# A helical minibinder against an outer membrane β-barrel protein

Let's begin with a tyrosine. It sits in a strand at one edge of our site, offering both an aromatic face and a hydroxyl, next to a broad, mostly hydrophobic stretch of sheet. It belongs to our target, an outer membrane protein β-barrel domain-containing protein from Prolixibacteraceae.

The target sequence: MAKLFSFILILIPSFIYAQKSPTYLSLEAGGNGLVASVNYGRPIYTGYRYKLIFQAGLGWPPKVASSTSAFNIPTQFTCNFGQKDFFFEAGVGTSLLFNTRMNETIQSNELYISPVIGFRHESNNWFGRVFLCPLFHVTGDYLQDDVTRDFIKFGAAIGAIL

The starting binder, 64 residues long: LSSLKIIILVHASAILAVLEFLRDEVRERMRERGATPEDEREEAEYDEMIRLMRAIIEATEEAN

Co-folded model of the target and the binder:
């Protein structure tokens, strides 16, 4: 386990940091960030008619009955096809939801995965996205709750290109 | 911990699939029109990234 964690920690940043590329910072409603999220993204690779983008963020899930505070970590990888201003997006995402009870230090989490299909518009300094992102529950030991899956199946985002 | 494993596998597998497609596209272009130095560099970039993604996937699966 420690070797895997160390290996991943070294390889992922090296892959991302080696690119000369813009930074994307966005506010997102819905999607795999659940209710709302702030996301950081970067292109993994940019070609003539496509770009591969990875993003990760911090999200605010809907409140569930047994939880008094919670957050989630959404991630997405998308292949963006197009030129100039408009891209068709297709990819995958995850949402790792952390639940905390008010009177306990015990944490639990749920993991959702999703396909992602959408559209992206980029201007000089900003971008917008609209996408479909149905969430499928994969694992969760504390709460087996489908409410999040049923509520948020699409998202919209606006962000800055830095 | 099994959640982190799944997150890594989902993303690495998707990235790998796209990189393999892009490498195949470059190889077909090289076959049809002859290889340029830029095509060879592009293919090498995909090959290196593919090697890294395969290593990540293998390491992640082995942790099980």
């Amino acid at each position: 386990m420690a070797k895997l964690f160390s290996f991943i920690l070294i390889l992922i940043p090296s892959f991302i940091y080696a690119q000369k590329s813009p930074t994307y910072l966005s506010l997102e409603a819905g999607g795999n960030g659940l209710v709302a999220s702030v996301n950081y993204g970067r292109p993994i690779y940019t070609g003539y008619r496509y770009k591969l983008i990875f993003q990760a963020g911090l999200g605010w899930p809907p409140k569930v009955a047994s939880s008094t505070s919670a957050f989630n970590i959404p991630t997405q990888f998308t292949c963006n096809f197009g030129q100039k201003d408009f891209f068709f997006e297709a990819g995958v995402g995850t949402s790792l939801l952390f639940n905390t009870r008010m009177n306990e230090t015990i944490q639990s989490n749920e993991l959702y995965i999703s396909p992602v299909i959408g559209f992206r518009h980029e201007s000089n300094n900003w971008f917008g996205r609209v996408f479909l992102c149905p969430l499928f529950h994969v694992t969760g030991d504390y709460l087996q709750d489908d409410v999040t899956r049923d509520f948020i199946k699409f998202g919209a985002a606006i962000g800055a290109i830095l | 911990l099994s959640s982190l494993k799944i997150i890594i596998l989902v993303h690495a597998s998707a990235i790998l699939a796209v990189l393999e497609f892009l490498r195949d596209e470059v190889r077909e272009r090289m076959r049809e029109r002859g290889a340029t130095p830029e095509d060879e560099r592009e293919e090498a970039e995909y090959d290196e990234m593919i090697r890294l993604m395969r290593a990540i996937i293998e390491a992640t699966e082995e942790a099980n």

Our tyrosine is the target's Y45. The binder's helix 2 rests against it, while helix 1 crosses the strands from the target's L111 to Y50. Every structure and every verdict on binding here is computed, and none has been tested experimentally. Each step edits the baseline, the best design so far, and is compared with it.

## The helices along the sheet

Step 1 pairs V10I with A59Y, and predicted affinity holds about level. In helix 1, the longer isoleucine keeps the target's V92 but trades T94 for I113. In helix 2, the tyrosine gives up alanine's contact with the target's F7. The baseline stays.

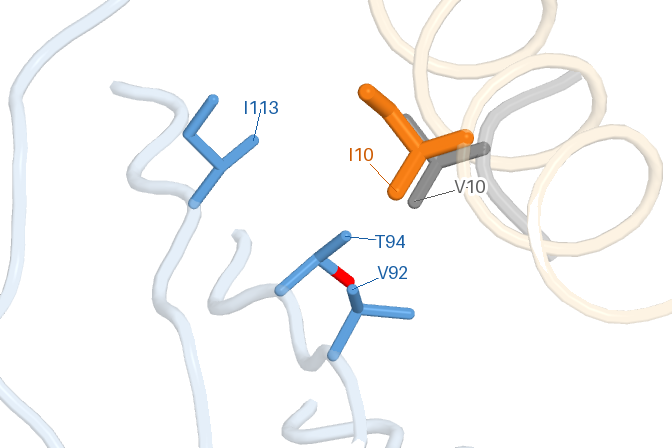
V10I near the target's V92, T94 and I113, with the old side chain gray, the new one orange and target residues blue. In every panel, a dashed line is a polar contact in that particular model; the text goes by what most predictions agree on, which may be fewer bonds.

With S3Q, step 2, the modelled interaction is essentially unchanged. Serine, early in helix 1, touches the target's L111. Glutamine also reaches L96 and hydrogen-bonds to T139 and the N109 backbone. So extra contacts need not bring a gain, and we keep the baseline.

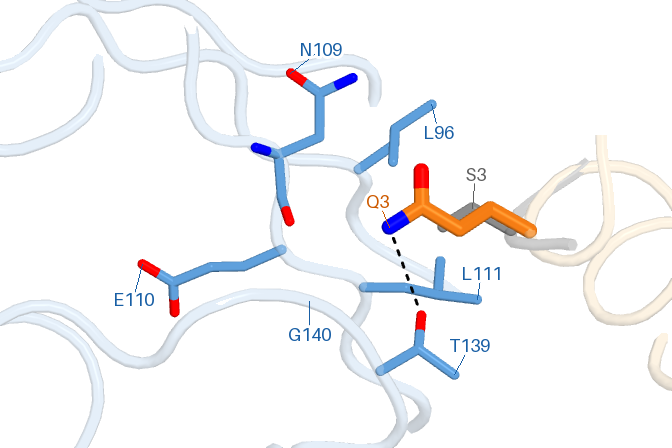
S3Q with the target's L96, N109, L111 and T139.

Step 3, V18Q, is predicted to diminish binding sharply. The binder's valine lies against the target's L52 and F77, and with glutamine no reliable complex emerges. Presumably this oily patch cannot satisfy a buried amide.

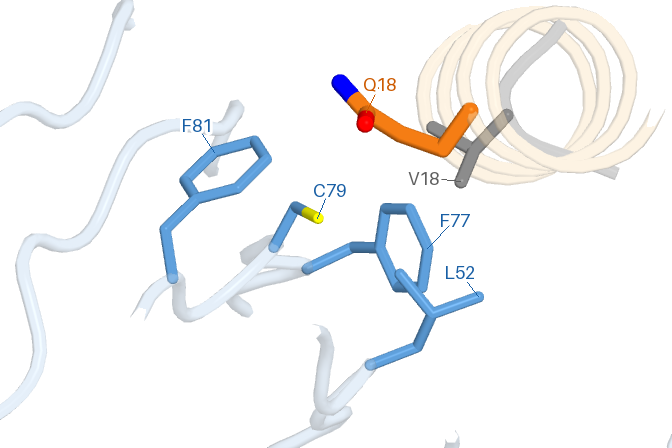
V18Q by the target's L52, F77, C79 and F81.

Step 4 is M49L, and predicted affinity falls steeply. The methionine in helix 2 leans on the target's Y45; with leucine, the binder's placement becomes uncertain. Both are hydrophobic, so the branched shape may be the trouble.

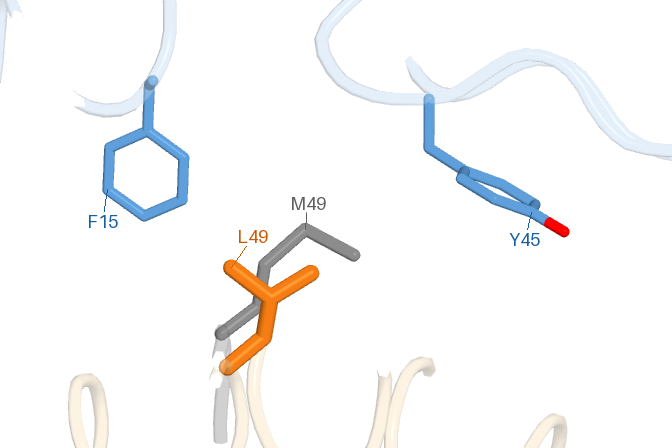
M49L beside the target's F15 and Y45.

With I15V, step 5, the modelled interaction gets weaker. The binder's isoleucine spans the target's I44 and F77. Valine, one carbon shorter, reaches only F77, which suggests that length matters here.

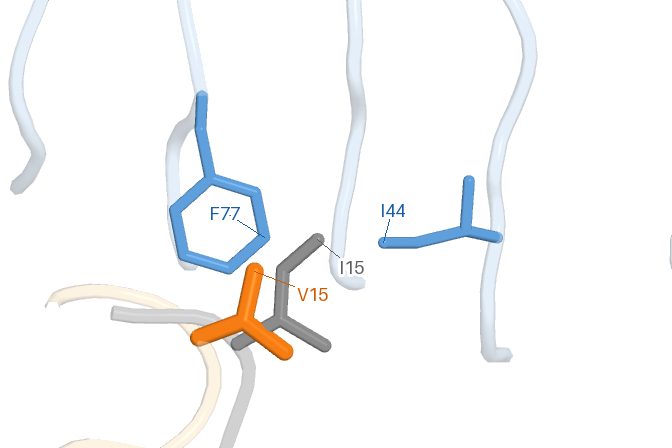
I15V with the target's I44 and F77.

Step 6 combines R41E and D47E and is predicted to diminish binding. Neither helix 2 position touches the target consistently, before or after, so the contacts offer no explanation.

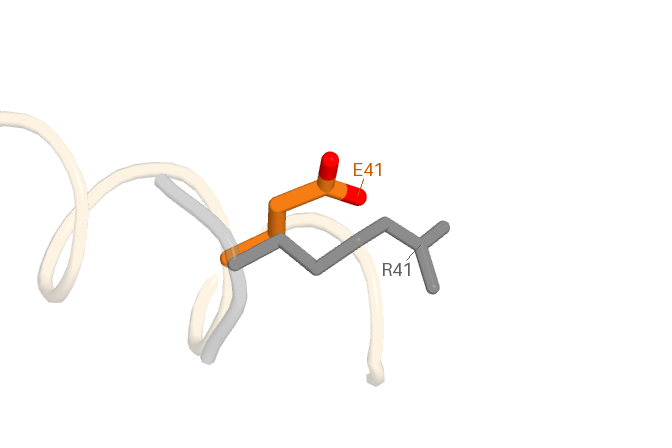
R41E, with no target residue near enough to draw.

For I7H, step 7, predicted affinity drops a long way. The binder's isoleucine nestles among the target's T94, L96 and L111, and the histidine variant finds no convincing fit. A flat, polar ring probably suits this spot poorly. Our baseline is still the starting design.

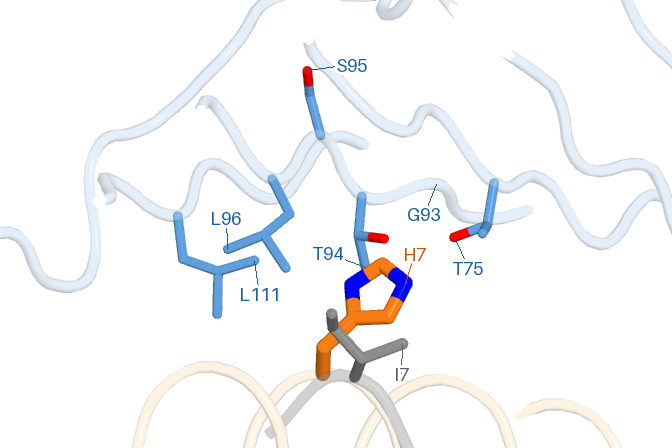
I7H laid onto the earlier design's pose, near the target's T94, L96 and L111.

## Around the target's tyrosines

Step 8, Y46H, is predicted to boost binding. The binder's tyrosine in helix 2 rests against the target's Y45. Histidine keeps that contact and adds a hydrogen bond to the target's Y50, while the binder's H11 picks up V92. The smaller ring plausibly puts a nitrogen just where a partner is available. This becomes our baseline.

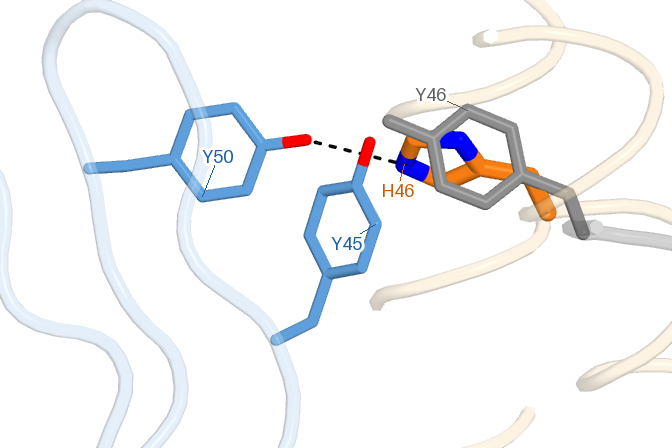
Y46H with the target's Y45 and Y50.

Step 9 joins I15V to E42N, and the modelled interaction gets much weaker. Valine again loses the target's I44. In helix 2, glutamate grazes the target's Y45 and Y50, asparagine only Y45. The binder's V18 also loses F77, and its H11 shifts from Q76 and V92 to T94. The drop exceeds that of I15V alone, but the baseline differs too, so we cannot simply blame asparagine.

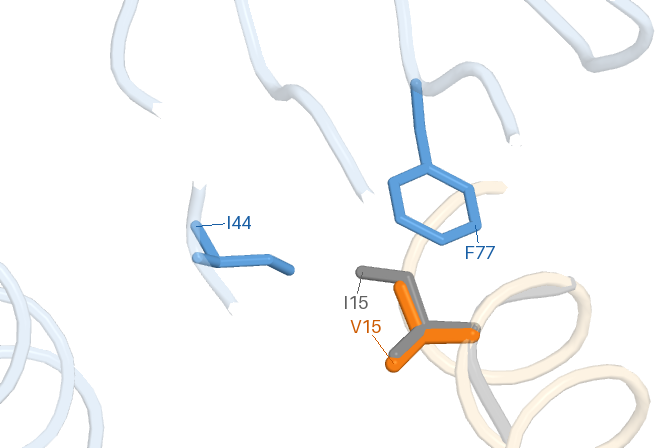
I15V near the target's I44 and F77, with the old binder laid onto the new pose.

## The first turns of helix 1

Step 10 brings S3V and I6M, and predicted affinity falls heavily. In the baseline, the binder's S3 only brushes the target's surface, while its I6 sits against L111. The variant has no dependable placement, and either edit could be responsible.

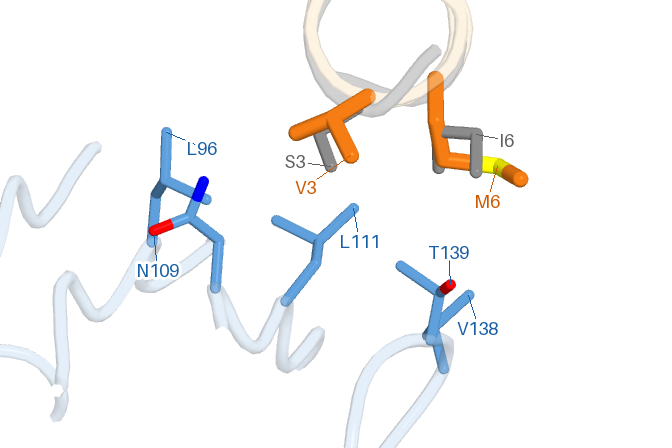
S3V and I6M by the target's L96, N109, L111 and T139.

With S3Q and L19T, step 11, predicted affinity rises. Where serine made glancing contact, glutamine lies along the target's L96, N109 and L111, and its amide hydrogen-bonds to T139 and the N109 backbone. Further along helix 1, threonine skims the target's L52, as leucine did. The binder's M49 loses Y45, and its H11 loses V92.

It is tempting to credit glutamine, but remember that S3Q alone made no real difference to the starting design. The gain belongs to the pair on this background, and both edits enter the baseline.

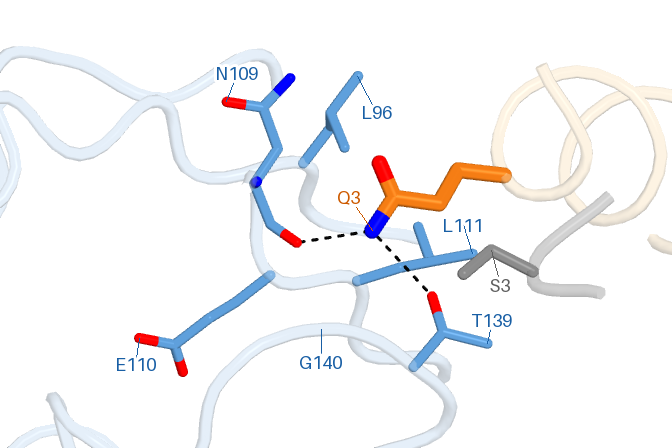
S3Q near the target's L96, N109, L111 and T139.

Step 12, I7N, is predicted to diminish binding severely. Asparagine replaces the isoleucine that meets the target's T94, L96 and L111, and no trustworthy complex results. Since histidine behaves the same way, this position appears to need a nonpolar side chain.

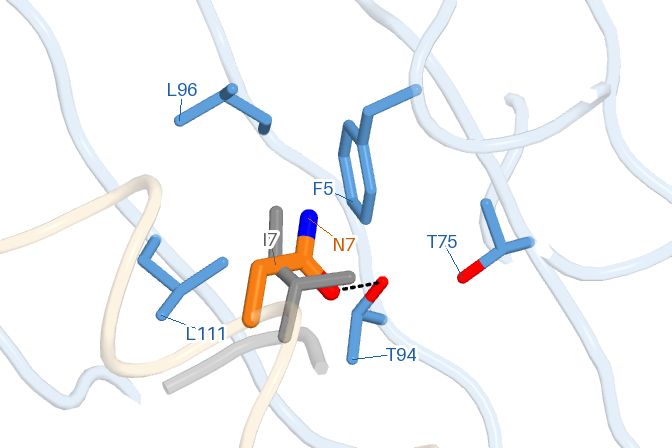
I7N among the target's T94, L96 and L111.

## The Y45 and Y50 edge

The modelled interaction for L22R, step 13, is far weaker. Leucine in helix 1 covers the target's Y50 and L52. Arginine keeps Y50 and hydrogen-bonds to the Y48 backbone, but leaves L52. The binder's V18 loses L52 too, and its E42 loses a baseline hydrogen bond to Y50. One new bond apparently cannot repay all that.

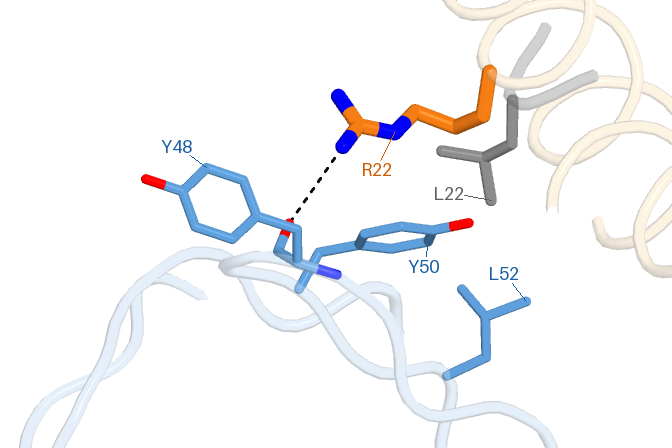
L22R with the target's Y48, Y50 and L52.

Step 14 is E45L, and predicted affinity plunges. The binder's glutamate lies against the target's Y45 and hydrogen-bonds to it. Leucine cannot make that bond and holds no lasting contact, and the neighbouring H46 loses its bond to the target's Y50. These polar links seem to support one another.

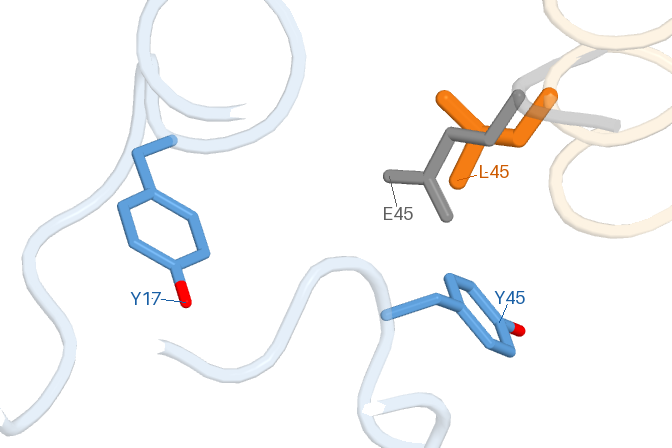
E45L by the target's Y17 and Y45.

Together, E42L and I56A in step 15 are predicted to diminish binding greatly. Leucine touches the target's Y45 but forfeits glutamate's hydrogen bond to Y50. Alanine, later in helix 2, loses isoleucine's contact with the target's I10. The binder's V18 and L22 both come away from L52. We cannot divide the cost between the edits.

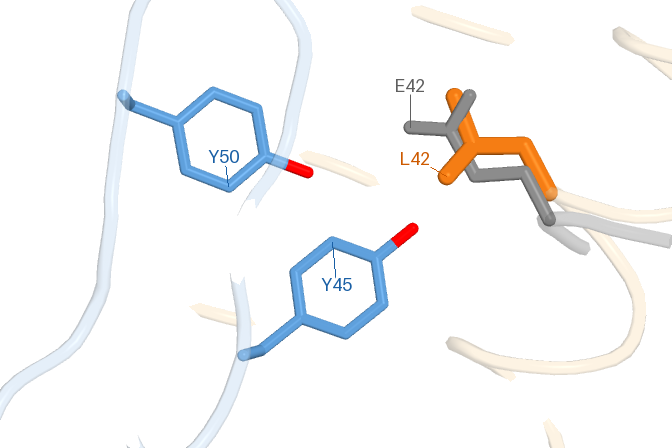
E42L with the target's Y45 and Y50.

With L1S and E45D, step 16, the modelled interaction gets stronger. The binder's first residue makes no sustained target contact in either form. Aspartate, like glutamate, touches the target's Y45 and hydrogen-bonds to it. A shorter acid may hold that bond with less flexibility, but the contacts don't explain the gain, and neither edit is tried alone. We carry both forward.

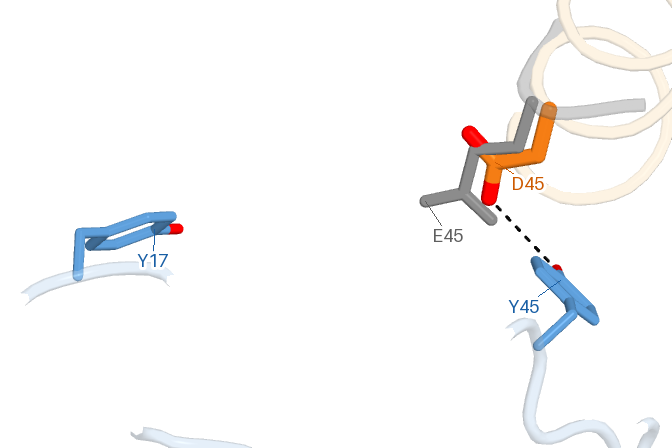
E45D beside the target's Y17 and Y45.

## Around the target's F77

Step 17, A14T, leaves predicted affinity about where it was. Threonine touches the target's F77 and V92 just as alanine does, although the binder's V10 loses T94. There seems to be room for a slightly larger side chain mid-helix, but the baseline keeps alanine.

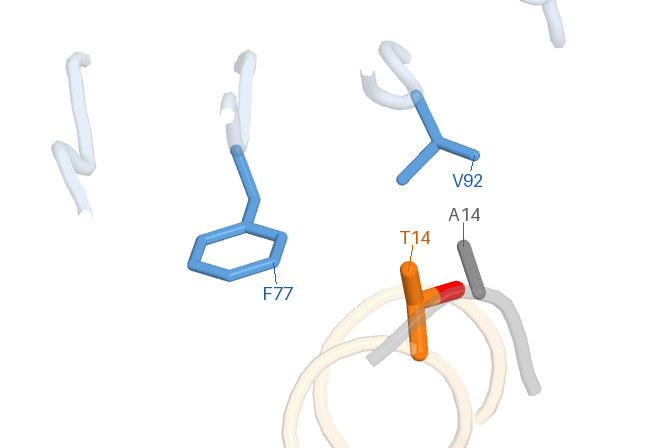
A14T with the target's F77 and V92.

Step 18 couples I15D with L22Y, and predicted affinity falls drastically. Aspartate keeps the target's F77, loses I44 and puts a charge against a nonpolar surface. Tyrosine keeps Y50 but swaps L52 for C79. The binder's V18 loses both L52 and F77, so the pair probably unsettles the hydrophobic seam.

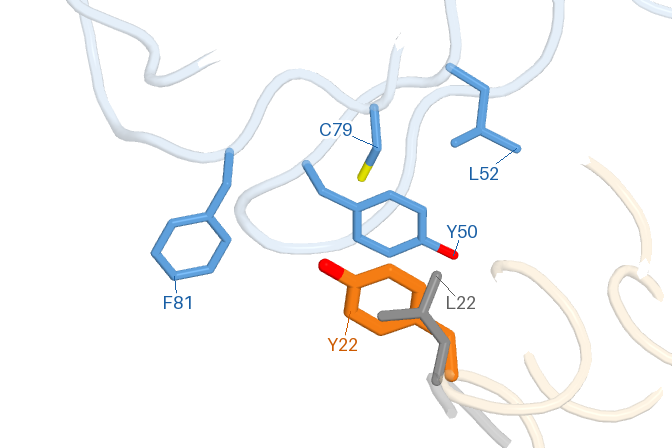
L22Y near the target's Y50, L52, C79 and F81.

For A14G with E42D, step 19, the modelled interaction gets considerably weaker. Glycine hardly reaches the target's F77, loses V92 and may loosen the helix. Aspartate hydrogen-bonds to the target's Y45 in place of Y50. The binder's H11 also slides from T75 and Q76 to F77 and T94. Either edit might drive the loss, and the baseline stays.

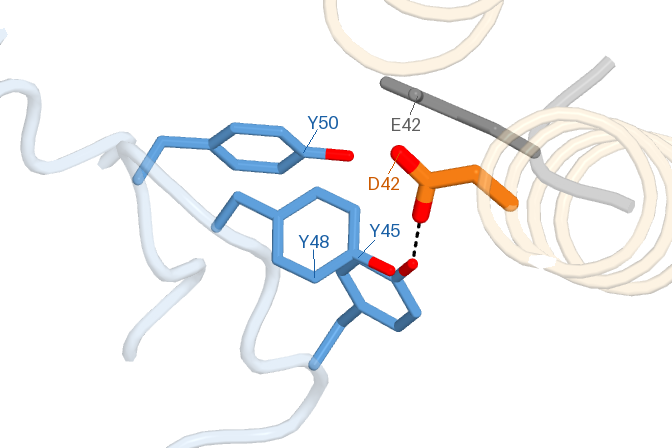
E42D with the target's Y45, Y48 and Y50.

## The whole interface

Our best design is the one from step 16, carrying L1S, S3Q, L19T, E45D and Y46H. Its interface is confidently modelled, and its predicted binding is far stronger than at the start.

The final sequence: SSQLKIIILVHASAILAVTEFLRDEVRERMRERGATPEDEREEADHDEMIRLMRAIIEATEEAN

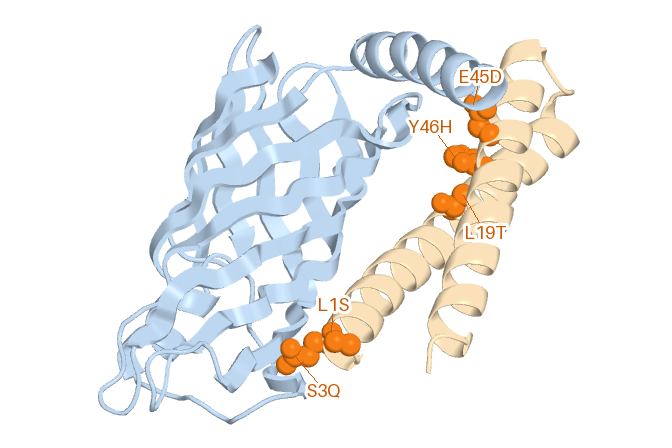
The final complex, with the target pale blue, the binder pale orange and the side chains that differ from the start as orange spheres.

So what does this target want? Along helix 1, the predictions favor aliphatic side chains: I7 against the target's T94, L96 and L111, I15 spanning I44 and F77, V18 on L52 and F77, and L22 on Y50 and L52. The binder's I6, V10 and A14 complete that face, with isoleucine apparently tolerated at 10 and threonine at 14. Its H11, never edited, hydrogen-bonds to the target's T75, and its Q3, favored in company with T19, bonds to N109 and T139.

On helix 2, they favor polar partners for the target's tyrosines: an acid at binder position 45 for Y45, with H46 and E42 bonding to Y50.

They argue against polar or charged replacements at binder positions 7, 18 and 22, a shorter side chain at 15, and leucine at 45 or 49. The favored binder is hydrophobic across the sheet, with hydrogen bonds at the edges.